The target is an Hpt domain protein from Symmachiella, possibly a single domain of it, with the sequence: MNSTQTSGPIFSDFADDPDFEDLLEMFAETVGERRVLLQQQFRAGNVDDMRVTAHQLKGAGGGYGFDGLSSVAAELEQACKENDIDRVGQSLDTVLEYMGRIQA

The starting binder is a nanobody (VHH), numbered sequentially along its chain rather than by an antibody scheme: EVQLQASGGGLVQPGGSLRLSCAASGITSSPDGMSWYRQAPGKQREVVATINNFLPPYYQDSVEGRFTISRDMAKNTVYLQMNSLKPEDTAVYFCNALVVRGTAVLYWGQGTQVTVSS

Predicted structure:
């Protein structure tokens, strides 16, 4: 028996707090929009724009209880600062996968 | 102690405008975000607009293009410019402030009534 780890939905540290319910729903929608934006920026070769978007996601992850998002966004931000295109592509894939799993 | 004061509500005719404001006081650092919510009679509270340090402003679909959220960072104050008001916008409007210091805390203000009536 072998089981590839199944990636399930990712919930905020604050998911059980009713006061955060509406904010977390808004955040999940925003994450979806930012995911598309990052893909567009990458296709266009706009690495500095990607750096800015990654920086925003790094901050937002901490604020909305998604420390994992902050971690993967920090890696993408650093790759963009170094203009290391291979590393940008690899870290982008990780960020997009994480963001696709975020649920309110 | 953190306190939020909302003001600017009132009675207005359809198509009219109102500007709401809400100031946060008693905080040791600026809020990381501020939001407007509304609650109509018999309905659940809903997010209208959010502005924060991380992401672009958010607007509920029903108000996008008509409402504009803004903030004065020096005064820890959020505003909601409400144009082209409709009877459906009638509700009590609330503000809150998000403060992130190790963990996230929401502080709520008292609401202000907005009534849009012919």
């Amino acid at each position: 028996m072998n089981s590839t780890q199944t990636s399930g939905p990712i919930f905020s540290d604050f998911a059980d707090d009713p006061d955060f319910e509406d904010l977390l729903e808004m955040f999940a929608e925003t994450v979806g929009e930012r995911r598309v934006l990052l893909q567009q920026q990458f296709r266009a070769g706009n690495v500095d724009d990607m750096r800015v978007t990654a920086h925003q996601l790094k901050g937002a992850g901490g604020g909305y209880g998604f420390d994992g998002l902050s971690s993967v966004a920090a890696e993408l931000e650093q790759a963009c600062k170094e203009n290391d295109i291979d590393r940008v592509g690899q870290s982008l894939d990780t960020v997009l996968e994480y963001m696709g799993r975020i649920q309110a | 102690e953190v306190q939020l004061q909302a003001s600017g509500g009132g009675l207005v005719q359809p198509g009219g405008s109102l500007r709401l404001s809400c100031a946060a006081s008693g905080i040791t650092s600026s809020p990381d975000g501020m939001s407007w919510y509304r609650q109509a009679p018999g309905k659940q509270r809903e997010v209208v607009a959010t502005i924060n340090n991380f992401l672009p402003p958010y607007y509920q679909d029903s108000v996008e293009g008509r409402f504009t959220i803004s903030r004065d960072m020096a005064k820890n104050t959020v505003y909601l410019q409400m144009n082209s008001l409709k009877p459906e916008d009638t509700a009590v409007y609330f503000c809150n402030a998000l403060v992130v210091r190790g963990t996230a805390v929401l502080y709520w203000g008292q609401g202000t009534q907005v009534t849009v009536s012919s």

Every structure and effect described here comes from comparing computed models, not from measurement.

Is complex formation with the target favoured or disfavoured by the binder mutation S29F?

Result: Disfavoured, the prediction says. In the starting design, which serves as the reference, S29 lies in CDR1 and makes no lasting contact with the target. With phenylalanine there, the binder can no longer be placed with confidence. Since the serine had no contact to lose, the interface does not explain this, though a bulky ring might disturb the shape of the loop.

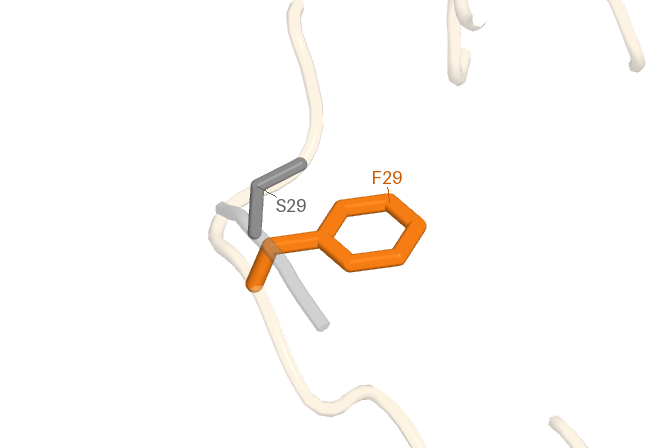
S29F, with the old side chain in gray and the new one in orange; target residues, blue in these close-ups, are too distant to be drawn here. Each close-up shows one of several predicted models, with close polar atoms joined by dashes; the description keeps to bonds found in a majority of the models.

Does S35A compromise recognition of the target?

Result: Yes, predicted recognition is compromised. S35, at the end of CDR1, only grazes the target's L23, and the alanine variant has no reliable docking position. The mutation removes just a hydroxyl group, so that group may help organize the binder itself. The faint contact with L23 is not enough to account for the loss.

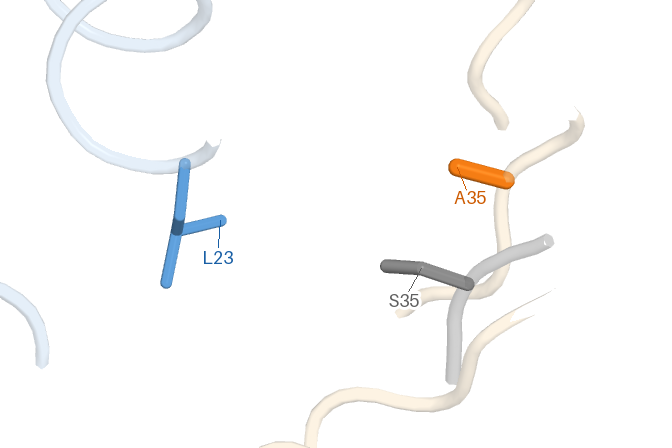
S35A beside the target's L23.

Does D32F + F54Y weaken or strengthen binding to the target?

Result: It greatly strengthens predicted binding. D32 in CDR1 had no steady partner, whereas F32 lies against the target's A60, G63 and Y64. In CDR2, F54 had covered the target's G59, A60, G63 and Y64, and Y54 now keeps to G59 and A60. The binder's neighbouring L55 gains the target's Q56 and lets go of T30.

Glycine and alanine leave a helix surface low and open, so flat rings can come close to its backbone. A plausible reading is that two rings cover this patch better than one, although this design cannot divide the credit between the mutations. Both are carried forward in the new reference.

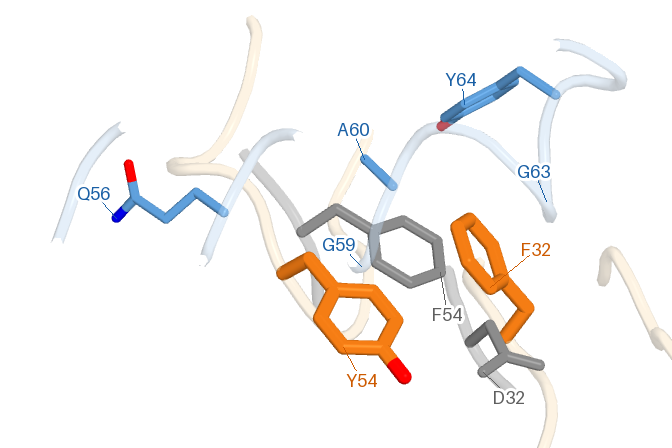
D32F and F54Y with the target's Q56, G59, A60, G63 and Y64.

Would the L55M + L106I variant bind the target less well than the reference?

Result: No, it is predicted to bind about as well. L55 in CDR2 touches the target's F27, Q56 and A60. The longer, more flexible methionine keeps F27 and A60 but exchanges Q56 for T30 and R34. In CDR3, I106 keeps the target's D19 and F20 but loses the leucine's contact with L23. Elsewhere, the binder's V47 picks up the target's M26, and its Y58 picks up E29. Both substitutions remain hydrophobic, and the gains and losses may simply balance. Neither mutation is kept.

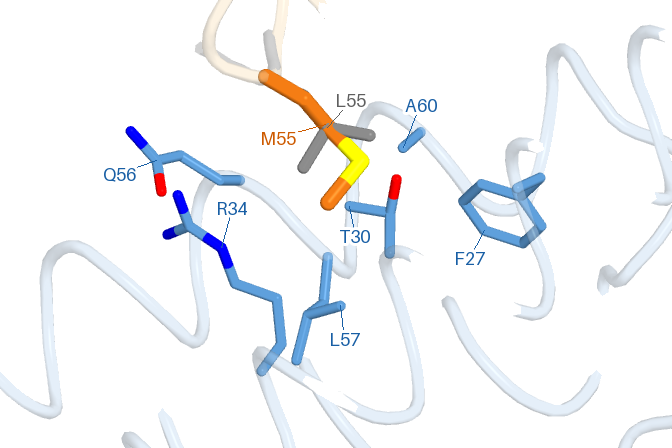
L55M among the target's F27, T30, R34, Q56, L57 and A60.

Is complex formation favoured or disfavoured by Y54R?

Result: Strongly disfavoured in the prediction. The binder's Y54 rests on the target's G59 and A60, and with arginine no convincing arrangement of the complex emerges. A long, flexible, charged side chain is probably a poor substitute for a ring on this shallow patch, where neither target residue offers an opposite charge.

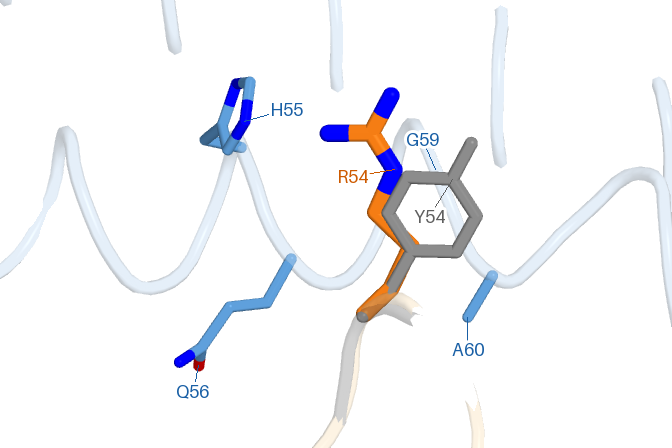
Y54R, laid onto the earlier design's pose, with the target's H55, Q56, G59 and A60.

Does Y54T + L98I compromise recognition of the target?

Result: Yes, the modelled recognition suffers. T54 touches the target's Q56 and G59 and forms a hydrogen bond to the backbone of Q56, but gives up the tyrosine's contact with A60. In CDR3, L98 had leaned on the target's F20, while I98 meets L23 and Y64 instead. The binder's A104 also loses F20. The new hydrogen bond apparently fails to repay the lost cover over A60 and F20, but either mutation could be responsible. The reference is unchanged.

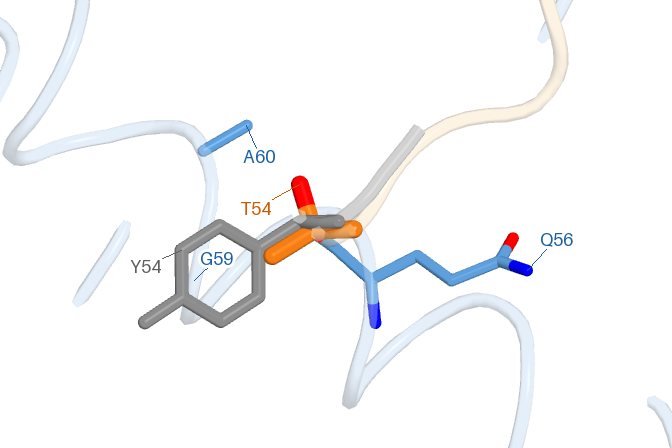
Y54T with the target's Q56, G59 and A60.

Does N52D weaken or strengthen binding to the target?

Result: It strengthens binding, as computed. N52 in CDR2 already makes a hydrogen bond to the target's Y64. Aspartate preserves that bond and also settles against the tyrosine. The two side chains are nearly the same size, but a charged carboxylate is a stronger acceptor for a tyrosine hydroxyl than a neutral amide is, which may explain the gain. N52D joins D32F and F54Y in the reference.

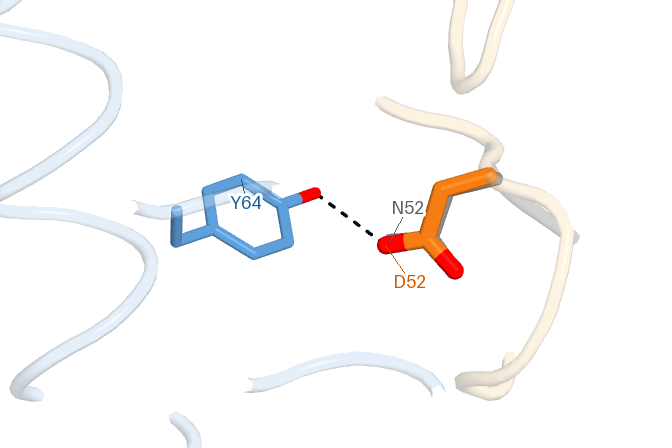
N52D next to the target's Y64.

Would the Y54F variant bind the target less well than the reference?

Result: Yes, it is expected to bind far less well. In the current reference, Y54 lies along the target's Q56, G59 and A60, and removing its hydroxyl leaves the binder's placement uncertain. Phenylalanine did dock here in the starting design, so the preference for tyrosine seems to depend on the neighbours, now F32 and D52. No hydrogen bond from Y54 to the target is seen, and the contacts leave the size of this loss unexplained.

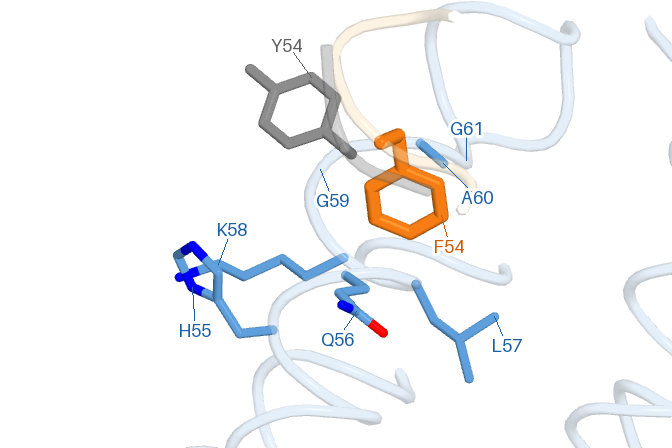
Y54F, laid onto the earlier design's pose, with the target's H55, Q56, L57, K58, G59, A60 and G61.

Is complex formation favoured or disfavoured by Y54I?

Result: Heavily disfavoured, according to the model. Isoleucine replaces the ring over the target's Q56, G59 and A60 with a short, branched side chain, and no dependable complex is found. Taken with the arginine, threonine and phenylalanine designs, this suggests that neither hydrophobicity nor polarity is sufficient alone. With F32 nearby, the site seems to suit tyrosine's combination of a flat ring and a polar tip.

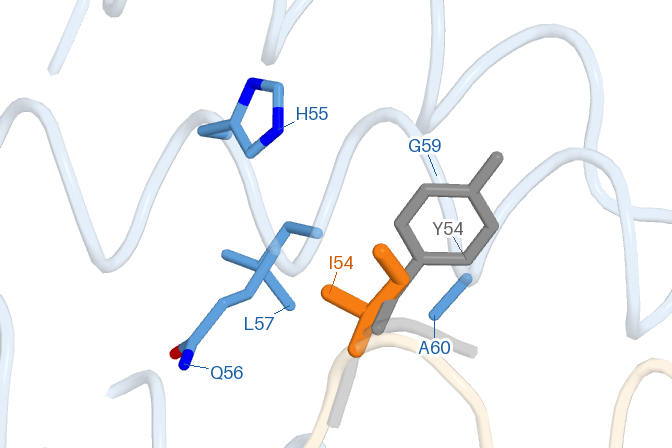
Y54I with the target's H55, Q56, L57, G59 and A60.

Does Y58F compromise recognition of the target?

Result: No, predicted recognition is essentially unaffected. Y58 in CDR2 touches the target's M26 and E29 and makes a hydrogen bond to E29. Phenylalanine cannot form that bond and contacts M26 and T30 instead. Nearby, the binder's T50 shifts from the target's M26 to L23, its R45 loses a salt bridge with D22, and its P56 parts from R34. That so much changes without a net effect suggests the bond to E29 is dispensable. The mutation is not adopted.

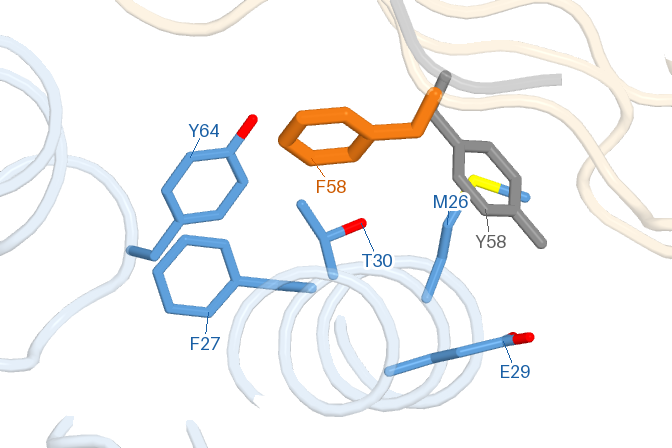
Y58F with the target's M26, F27, E29, T30 and Y64.

Does Y58A weaken or strengthen binding to the target?

Result: It strengthens the predicted binding. Alanine gives up the tyrosine's hold on the target's E29, hydrogen bond included, but still touches M26. Meanwhile the binder's framework residue R45 moves its salt bridge from the target's D22 to D19. Since removing only the hydroxyl made little difference and removing the whole ring helps, the ring's bulk may have kept the binder from its preferred seat on this helix. Y58A is carried into the reference.

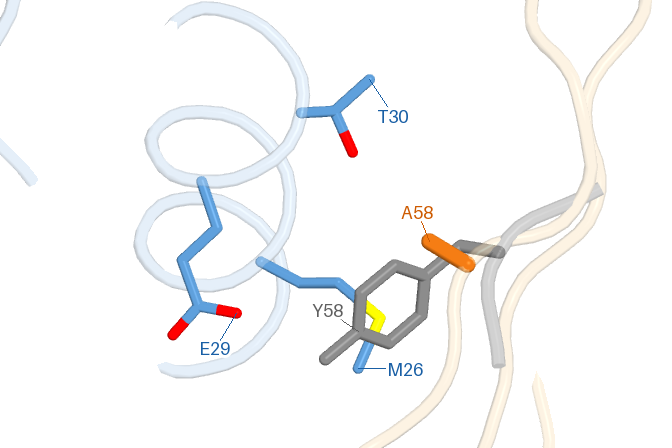
Y58A with the target's M26, E29 and T30.

Would the F32D variant bind the target less well than the reference?

Result: Yes, much less well by prediction. Restoring the original aspartate removes the binder's ring from the target's A60, G63 and Y64, and D32 again finds no stable partner. The binder's Y54 takes up G63 and Y64 while losing Q56, much as F54 sat in the starting design. This reversal isolates position 32 and shows that F32 matters in its own right. It probably both covers that part of the helix and keeps Y54 toward Q56.

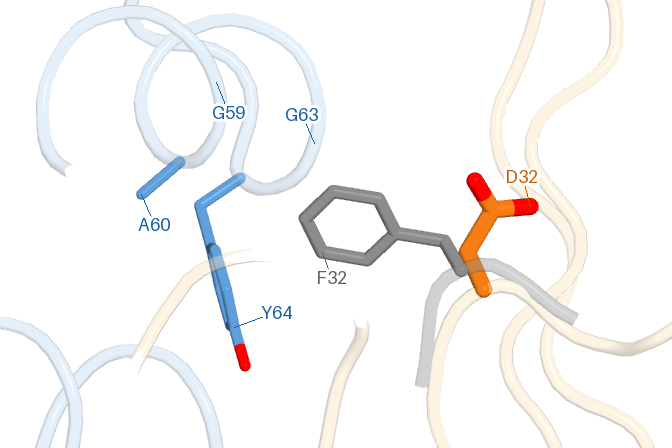
F32D with the target's G59, A60, G63 and Y64.

Is complex formation favoured or disfavoured by S35D?

Result: The prediction strongly disfavours it. Where the binder's serine only brushes the target's L23, aspartate presses against it. Closer contact is of little use when the chemistry is mismatched: a carboxylate beside a leucine likely sheds water without finding a polar partner in return.

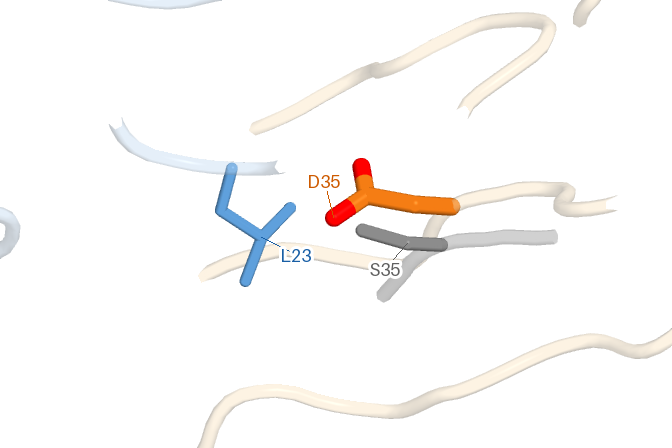
S35D beside the target's L23.

Does S35R + Y59T compromise recognition of the target?

Result: Yes, computed recognition is badly compromised. The binder's R35 also comes up against the target's L23, while position 59 in CDR2 only skims the target's M26, whether as tyrosine or threonine. Arginine is the likelier cause, since it brings bulk and charge to a hydrophobic neighbour, though the pair does not prove this. Alanine fared poorly at position 35 too, so the site may need something small, uncharged and polar.

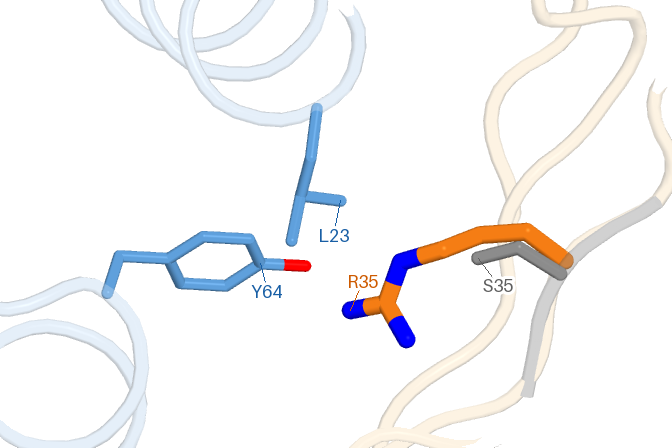
S35R with the target's L23 and Y64.

Does Y59I weaken or strengthen binding to the target?

Result: Neither; predicted binding holds steady. Like the tyrosine it replaces, the binder's I59 makes only glancing contact with the target's M26. The position appears to be peripheral and to need no ring. That fits the suspicion that S35R did the damage in the previous design, although threonine at 59 has not been tried alone. The reference keeps Y59.

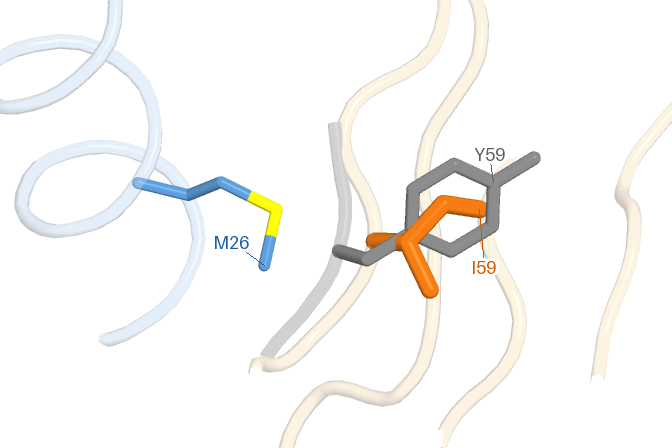
Y59I near the target's M26.

Would the R101D + V105T variant bind the target less well than the reference?

Result: No, the model has it binding about as well. Both positions are in CDR3, and neither engages the target consistently before or after the change. Reversing a charge and making a valine polar presumably matter little when the side chains stay out of the interface. The pair is not carried forward.

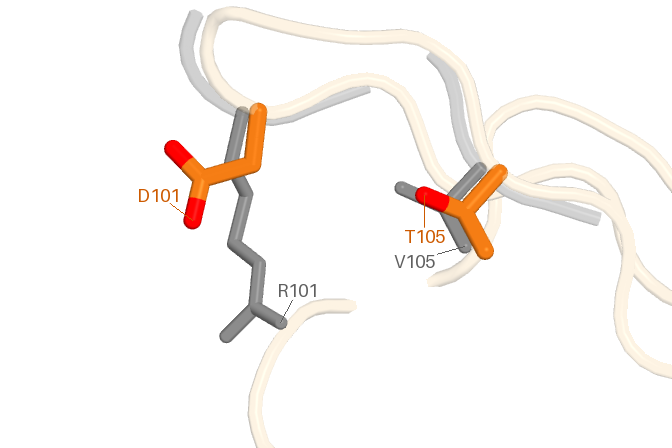
R101D and V105T, with no target residue close enough to be drawn.

Is complex formation favoured or disfavoured by R101D alone?

Result: Neither; predicted formation is about the same. The binder's D101, like R101, has no steady contact with the target. Its P56 loses touch with the target's R34, at no evident cost. This makes it unlikely that the previous design concealed two large opposing effects, and the reference again stands.

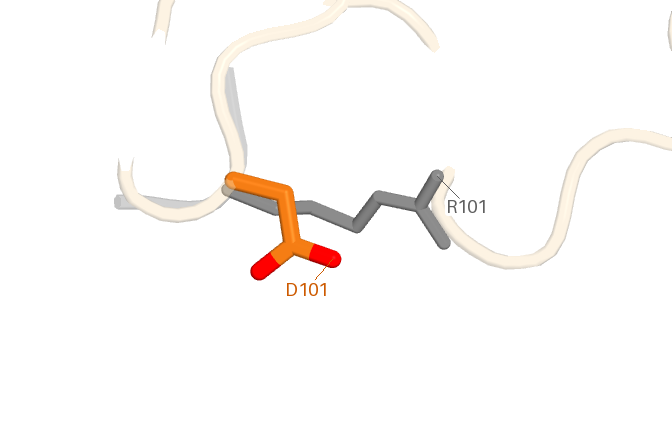
R101D, with no target residue near enough to appear.

Does P56N compromise recognition of the target?

Result: Yes, predicted recognition is severely compromised. P56 in CDR2 rests against the target's R34, and the asparagine variant yields no trustworthy binding position. That contact disappeared harmlessly with Y58F and with R101D, so its loss is an unlikely explanation. More probably, proline's rigid backbone shapes the loop that presents the binder's D52, Y54 and L55.

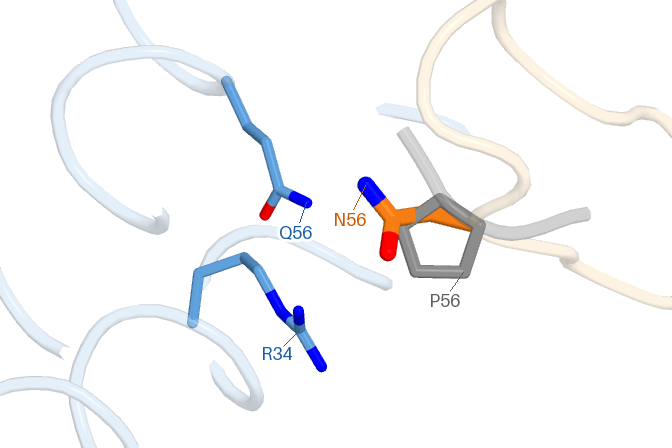
P56N with the target's R34 and Q56.

The best design overall is the last reference, D32F + N52D + F54Y + Y58A. It is predicted to bind far better than the starting design, and its interface is modelled with confidence.

Its sequence is: EVQLQASGGGLVQPGGSLRLSCAASGITSSPFGMSWYRQAPGKQREVVATIDNYLPPAYQDSVEGRFTISRDMAKNTVYLQMNSLKPEDTAVYFCNALVVRGTAVLYWGQGTQVTVSS

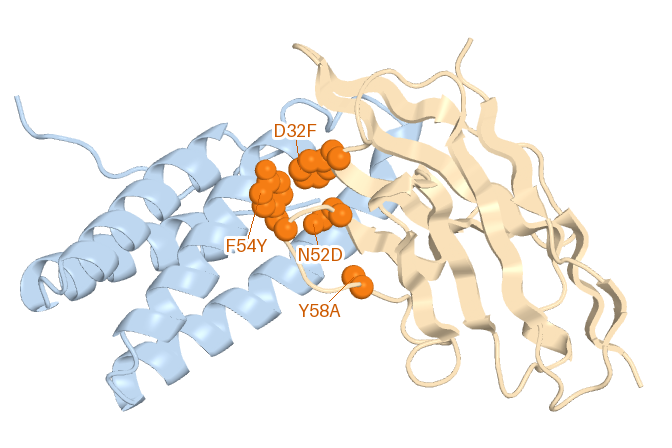
The whole final complex, with the target in pale blue, the binder in pale orange and the side chains that differ from the start as orange spheres.

For this target, the predictions favour a binder that covers the low helical patch at G59, A60 and G63 with aromatic rings: phenylalanine at binder position 32, reaching the target's Y64, and tyrosine at 54, reaching Q56. They also favour aspartate at 52 as a hydrogen-bond partner for Y64, a hydrophobic side chain at 55 against the target's F27 and A60, and proline at 56, probably to hold the loop.

Along the target's stretch from D19 to M26, the favoured design has a small residue at 58, which joins the binder's V47 and T50 against M26. The binder's L98 and L106 cover the target's F20, with L106 also reaching L23, and its A104 meets F14 in a loop. At the target's D19, the binder's R45 supplies a salt bridge and W108 adds contact. The binder's D61 remains close to the like-charged E29 of the target, a possible repulsion that no design tests.

The predictions argue against replacing the binder's F32, Y54 or P56, against phenylalanine at 29, and against changing S35, especially to a charged residue beside the target's L23. Binder positions 59, 101 and 105 appear to tolerate some change but show no predicted gain from it.